Engineer: The target is a coenzyme F420-dependent NADP oxidoreductase from Galbibacter, and the site is a patch of helices and loops. The binder is a 73-residue minibinder.

Target sequence: MKPKTITIIGEYENFPQILLEDLIAQDLQLLFISAGQQKDARFIEKFDELETLAELEFISCEKQACWEADVIILYNPSVIQSKILERIREVATQKTILIISTQSTTINFKALLPHSKVIEIQEKEIKEDTLNTYFSLGEKKVSTPLDSH

Starting binder: SLVAEVDGKDQKEIVEIMEEFARNNPDALDELEAVYMEFERKKKENGGKAEYYQDMILKTEKVITDFLIRKLQ

Here is the predicted structure of the unmutated complex.
Amino acid sequence: MKPKTITIIGEYENFPQILLEDLIAQDLQLLFISAGQQKDARFIEKFDELETLAELEFISCEKQACWEADVIILYNPSVIQSKILERIREVATQKTILIISTQSTTINFKALLPHSKVIEIQEKEIKEDTLNTYFSLGEKKVSTPLDSH
Amino acid sequence: SLVAEVDGKDQKEIVEIMEEFARNNPDALDELEAVYMEFERKKKENGGKAEYYQDMILKTEKVITDFLIRKLQ
């Protein structure tokens, strides 16, 4: 069975640690939009101490990353990034888009992504089981606590 | 520029100017985004007025969002 692909768009350096740890512990392909070699390398260093089952990649093309995705996460999007929504709208058709915001916004994401299943949450609402609430991943991951090394 | 046109005006006038600009200009996005960025800059530089500038940021965000939705229709 091919692992699901999750594409993460936004300032991944600030991505919630609880979600990051949950994602990397699963048999997933994680695509991040590259923020430059230096930032990408600094982000990868976070995984040196963690047991990582997921395969992580950095890609420069948002359209390609969203085309490959089963689920798209938009982390803390702003209206300035609205051109990203235009670029991905076609390739995000019938896909689930989880939008994580740090504060209230007036952006009408459902109207801007009318062909996607848009789920909007606030970062402060995130708990250990948040992903299981919103993603139909089929069987739950084989749950193994991270072993101490 | 739209940034220059709204400079120094009250909140109601600024919103009306932005809304009219968006209605009358099919290529309004870049200038509306410039206004958004200008209010963000002012918010960071004028902590004592942060609530005012945050409110203007949200109003500009709504104008931009409505503009983009209209382009889809």

How do the two meet?

Analyst: The structures and outcomes here are all predictions, with no experimental measurements behind them. The binder's third helix lies against target V79, I80 and K83. Its fourth helix runs along the target loop from T105 to N108 and reaches target A111, L112 and R89. Each design is compared with the parent sequence, meaning the best binder so far.

Engineer: Does K to G at position 62 improve complementarity with the target?

Analyst: No, predicted binding worsens. Binder K62, in the fourth helix, only grazes target T106, yet with glycine the binder has no reliable placement. So small a contact hardly explains this; glycine's flexibility may weaken the helix.

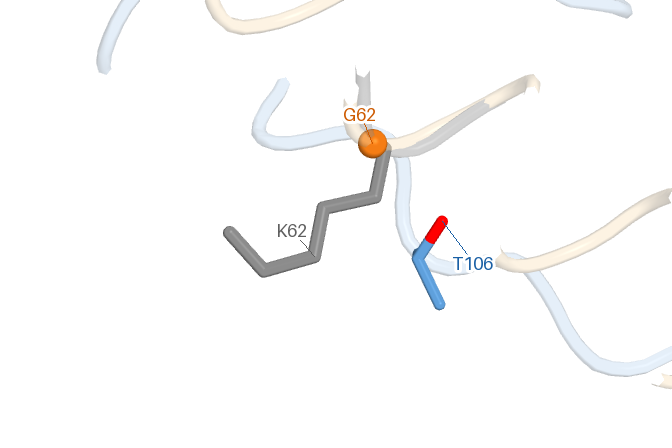
K to G at position 62 near target T106, with the old side chain gray, the new residue orange and the target's residues blue. Only one of the repeated predictions is pictured each time, with dashes for its possible hydrogen bonds; only those that persist from model to model count as bonds in the text.

Engineer: Suppose I say L to W at position 72 would impair recognition of the target. True?

Analyst: Not true; predicted recognition improves greatly. In the fourth helix, leucine touches target R89 and L112. Tryptophan keeps both, adds target L85 and E86, and hydrogen bonds to R89 through its backbone, so the broad ring probably covers this helical patch better. Elsewhere, the binder loses its contacts with target K83, including salt bridges from D30 and E33. Binder E33 and L68 now engage target S82, and binder T65 reaches target L112. This design becomes the parent sequence.

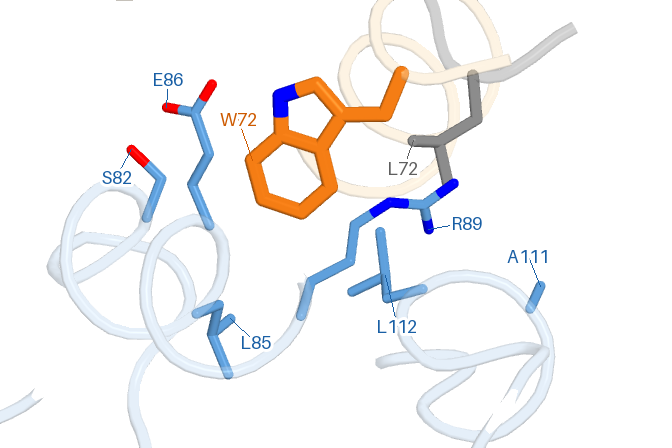
L to W at position 72, with target L85, E86, R89 and L112.

Engineer: Does the design with T to N at position 65 bind less well than the parent sequence?

Analyst: Yes, it is predicted to bind far less well. Binder T65, in the fourth helix, rests against target I107, N108 and L112. Asparagine leaves no dependable model of the complex, perhaps because its longer side chain fits poorly so near the loop.

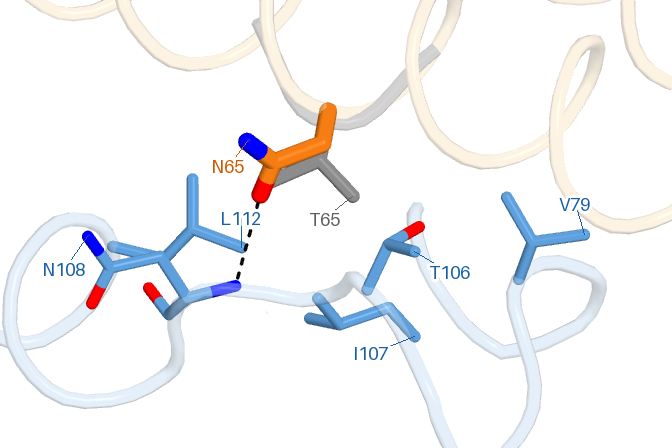
T to N at position 65, with target I107, N108 and L112.

Engineer: Does T to S at position 65 improve the fit at the interface?

Analyst: Yes, modelled binding improves. Serine gives up threonine's packing but hydrogen bonds to the backbone of target N108, which binder I69 now also touches. Dropping the methyl group may let the hydroxyl approach the loop at a better angle. S65 joins W72 in the parent sequence.

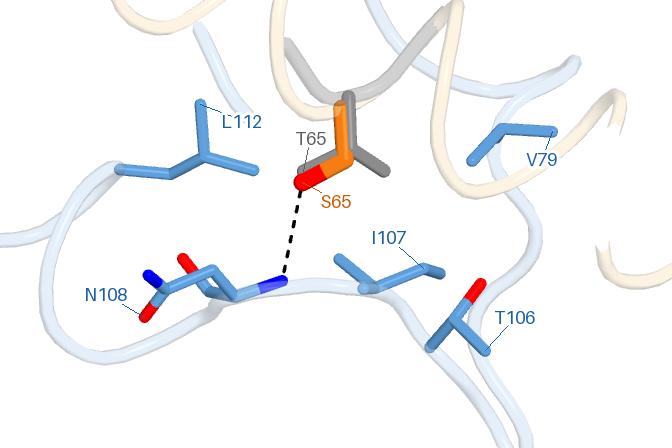
T to S at position 65, with target I107, N108 and L112.

Engineer: L to Y at position 68 would impair recognition. Is that true?

Analyst: True, predicted recognition suffers badly. Binder L68, in the fourth helix, sits against target S82, and with tyrosine no convincing arrangement emerges. The space there may be shaped for leucine and unable to take a rigid ring.

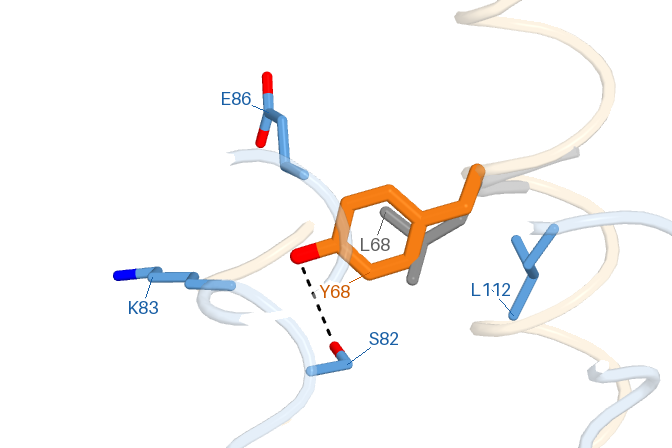
L to Y at position 68, with target S82, K83, E86 and L112.

Engineer: Does the design with W back to L at position 72 bind less well than the parent sequence?

Analyst: Yes, computed binding is weaker. Leucine retains target R89 and L112 but loses L85, E86 and the backbone hydrogen bond. Binder L29 and D30 regain target K83, while binder E61 slips off target V79. Tryptophan's advantage therefore holds with S65 present, and it stays.

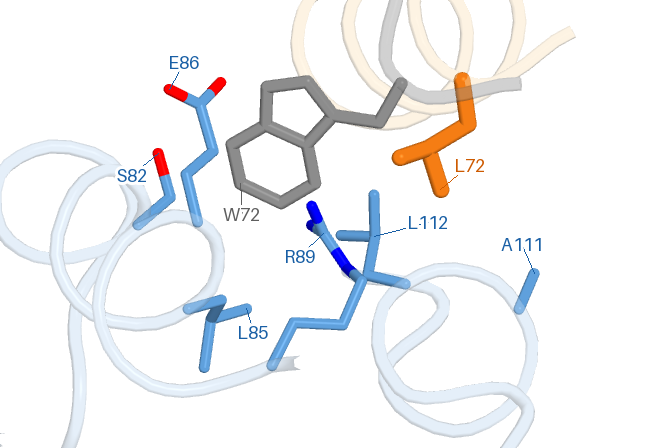
W to L at position 72, with target L85, E86, R89 and L112.

Engineer: Does K to H at position 62 improve complementarity?

Analyst: No, predicted binding is about the same. In the current parent sequence, binder K62 hydrogen bonds through its backbone to target T106. Histidine keeps that bond and leans on T106, and binder S65 gains contact with target I107. These additions bring no clear benefit, so lysine stays.

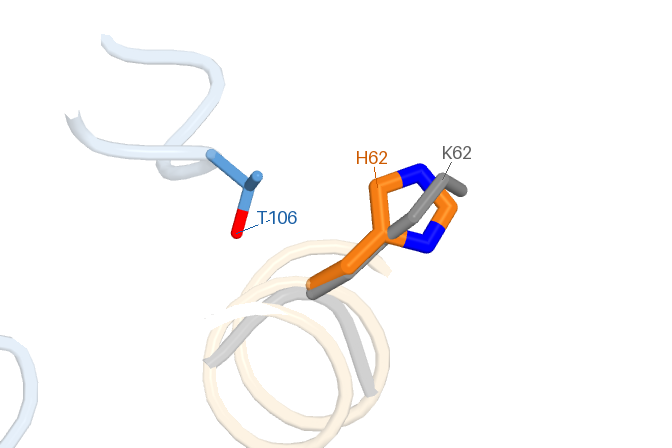
K to H at position 62, with target T106.

Engineer: E to W at position 61 would impair recognition. True?

Analyst: True, and the predicted loss is large. From the fourth helix, binder E61 touches target V79, T105, T106 and I107, and hydrogen bonds to both threonines and the backbone of T106. With tryptophan, the binder's position becomes uncertain. A bulky indole presumably cannot replace a carboxylate that accepts hydrogen bonds from this loop.

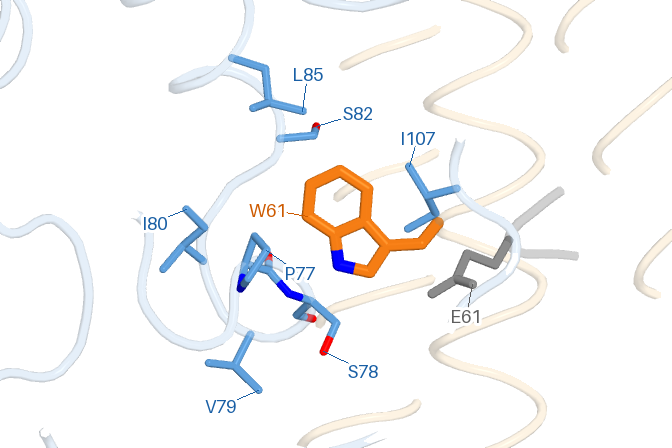
E to W at position 61, with target S78, V79, I80 and I107.

Engineer: With L to K at position 68, does the design bind less well than the parent sequence?

Analyst: Yes, far less well in the prediction. Leucine's contact with target S82 gives way to a different docking arrangement, where lysine forms a salt bridge with target E62 and a hydrogen bond to the backbone of target S60. These bonds do not signal progress; more likely, a long charged side chain suits the original site poorly.

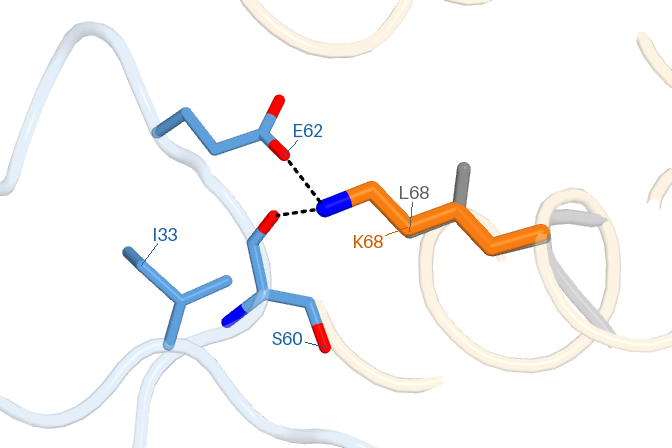
L to K at position 68, with the old binder laid onto the new pose beside target I33, S60 and E62.

Engineer: Does W to K at position 72 make the interface more complementary?

Analyst: No, expected binding worsens sharply, and the complex has no trustworthy geometry. Lysine lacks the flat surface that tryptophan spreads over target L85, E86, R89 and L112. Its positive charge may also be unwelcome beside R89, despite the nearby glutamate.

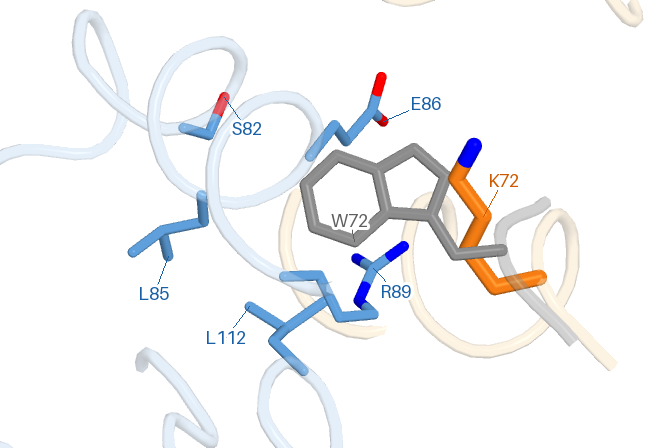
W to K at position 72, with target L85, E86, R89 and L112.

Engineer: Is it true that L to F at position 58 would impair recognition?

Analyst: It is; modelled recognition is poorer. At this fourth-helix position, both residues lie against target T106 and hydrogen bond to it through their backbone. The contacts do not explain the decline.

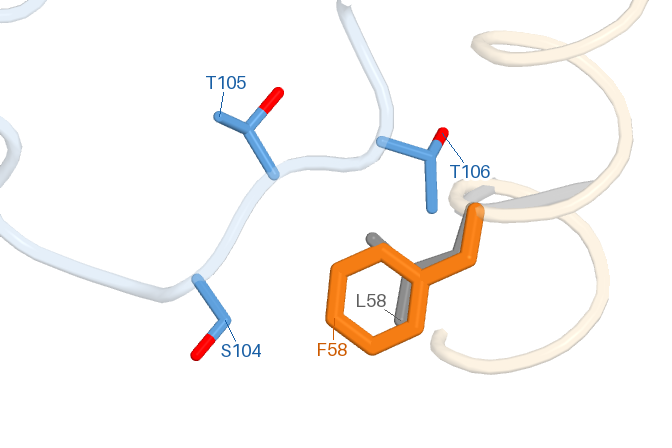
L to F at position 58, with target S104, T105 and T106.

Engineer: Does the design with L to I at position 68 bind less well than the parent sequence?

Analyst: Yes, predicted binding is much weaker. Isoleucine keeps target S82 and adds L112, but binder W72 loses its backbone hydrogen bond to target R89. Branching closer to the backbone may shift how the helix sits. Together with tyrosine and lysine, this substitution suggests that leucine's particular shape matters.

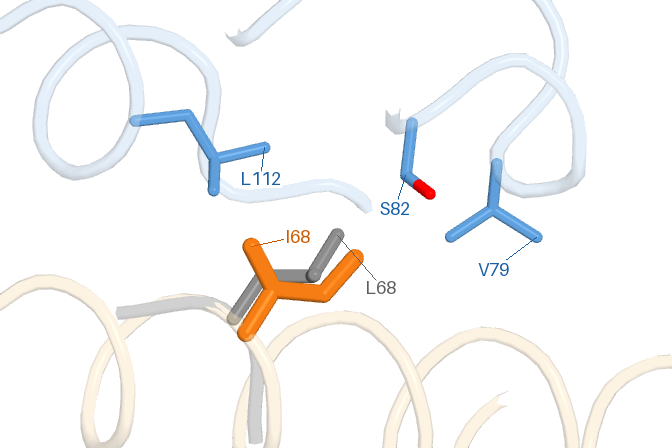
L to I at position 68, with target V79, S82 and L112.

Engineer: Does E to D at position 33 improve the fit with the target?

Analyst: No, computed binding worsens. Binder E33, in the third helix, touches target I80 and hydrogen bonds to S82, whereas aspartate touches only target V79. It is probably too short to reach the serine. Binder Y36 also loses target I80, and binder E61 loses target V79 and a hydrogen bond to T106. Gains elsewhere, including a salt bridge from binder D30 to target K83, do not compensate.

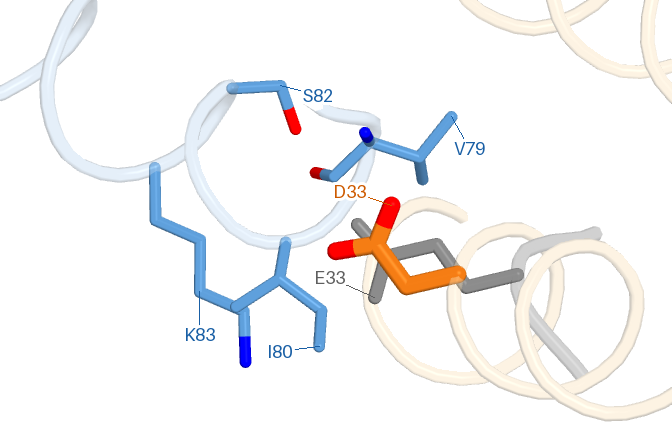
E to D at position 33, with target V79, I80, S82 and K83.

Engineer: L to Y at position 58 would impair recognition. True?

Analyst: True, recognition is predicted to decline. Tyrosine keeps the backbone hydrogen bond to target T106 and adds a hydrogen bond to target Q103, but loses leucine's packing against T106. Since phenylalanine keeps that packing and also falls behind, an aromatic ring may simply suit this position less well.

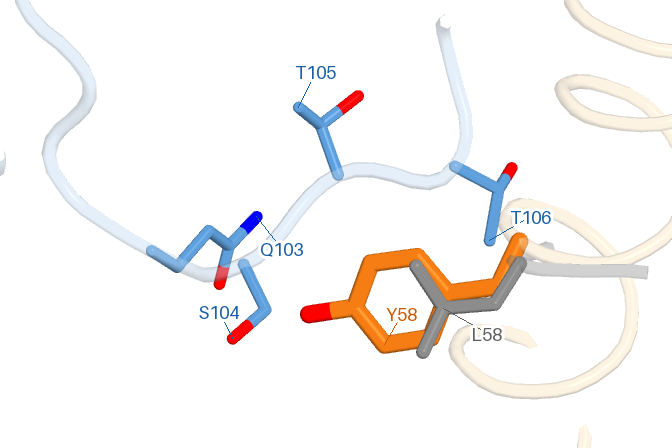
L to Y at position 58, with target Q103, T105 and T106.

Engineer: Does the design with E to R at position 61 bind less well than the parent sequence?

Analyst: Yes, it is expected to bind far less well, with no clear way of docking. Arginine is longer, positive and a hydrogen bond donor, so it is unlikely to reproduce glutamate's bonds to target T105 and T106.

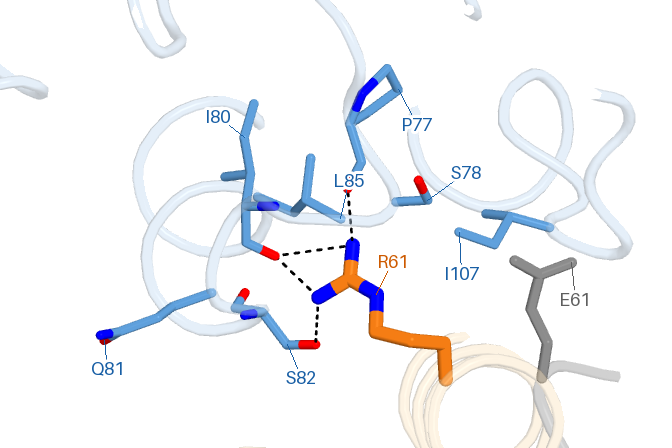
E to R at position 61, with target S78, I80, S82 and I107.

Engineer: Does E to I at position 61 improve complementarity?

Analyst: No, predicted binding falls steeply, and again the binder cannot be placed reliably. Isoleucine could in principle pack against target V79 and I107, as glutamate does, but its side chain cannot hydrogen bond. That points to the polar bonds with the loop as glutamate's likely contribution.

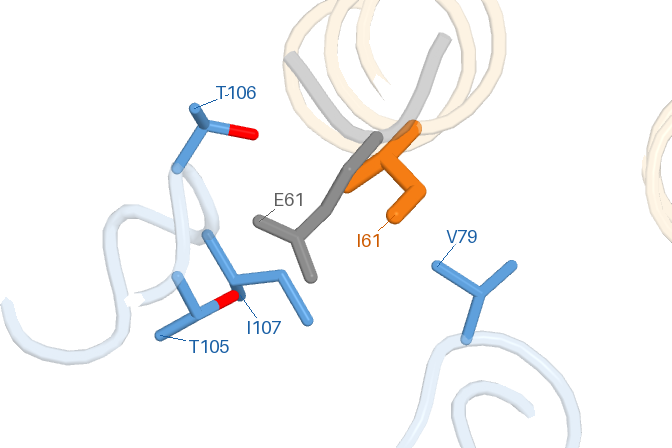
E to I at position 61, with target V79, T105, T106 and I107.

Engineer: K to Y at position 62 would impair recognition. Does that hold?

Analyst: No, modelled recognition stays about steady. Tyrosine preserves the backbone hydrogen bond to target T106 and adds packing there. Binder L58 and S65 gain loop contacts, while binder E61 loses packing with target T105 and a hydrogen bond to T106. These shifts may offset each other, and the parent sequence keeps lysine.

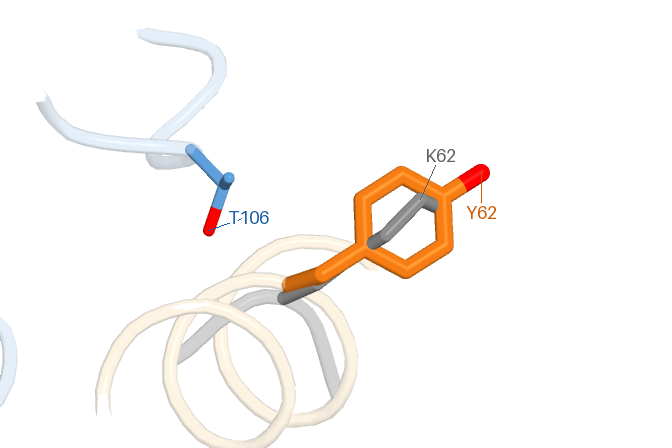
K to Y at position 62, with target T106.

Engineer: Does the design with L to F at position 29 bind less well than the parent sequence?

Analyst: No, it is predicted to bind about as well. Binder L29, in the third helix, only brushes target S82, while phenylalanine settles against target I80 and S82. However, binder E33 loses its hydrogen bond to S82, and binder M37 loses I80. The ring seems to gain contacts at its neighbors' expense, and the substitution is not kept.

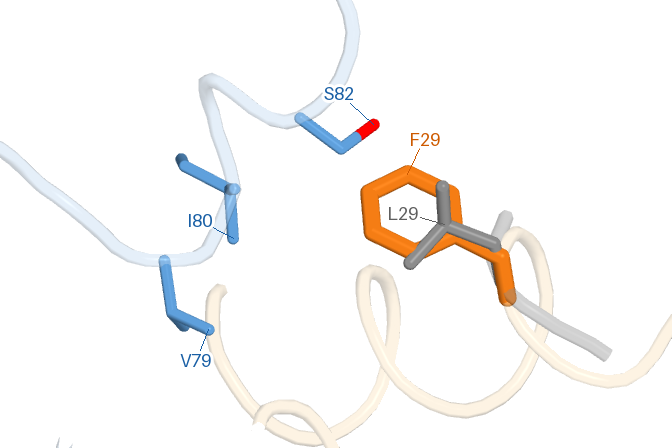
L to F at position 29, with target V79, I80 and S82.

Engineer: Which design is best overall?

Analyst: The one carrying L to W at position 72 and T to S at position 65. It is predicted to bind far better than the starting binder, and its interface is modelled with confidence.

Final binder: SLVAEVDGKDQKEIVEIMEEFARNNPDALDELEAVYMEFERKKKENGGKAEYYQDMILKTEKVISDFLIRKWQ

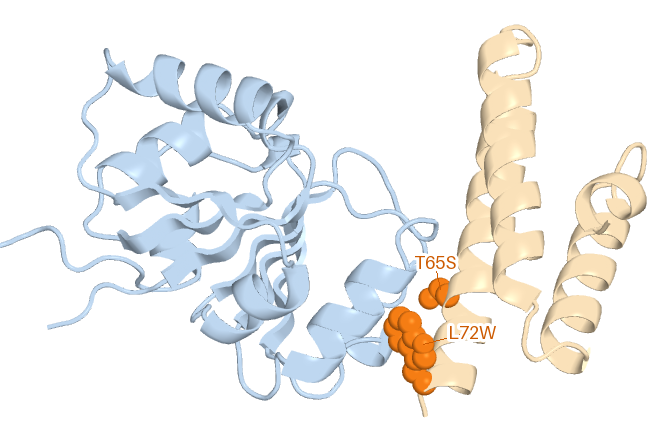
The whole final complex, with the target pale blue, the binder pale orange and the side chains that differ from the start as orange spheres.

Engineer: What does this target want from a binder?

Analyst: The predictions favor a fourth helix with both a polar anchor and an aromatic one. Glutamate at position 61 hydrogen bonds to target T105 and T106, and tryptophan at 72 covers target L85, E86, R89 and L112. Between them, a small serine at 65 suits the backbone of target N108, and leucine at 68 fits against target S82. Leucine is also preferred at 58, beside target T106, as is glutamate at 33 in the third helix, where it reaches target S82.

Binder Y36, M37 and I64 add packing around target V79 and I80, and binder I69 lies on target N108, A111 and L112, though these positions are untested. Position 62 accepts lysine, histidine or tyrosine, and position 29 leucine or phenylalanine.

The predictions argue most strongly against tryptophan, arginine or isoleucine at 61, asparagine at 65, lysine at 72, and tyrosine, lysine or even isoleucine at 68. They also disfavor glycine at 62, aromatic rings at 58 and the shorter aspartate at 33.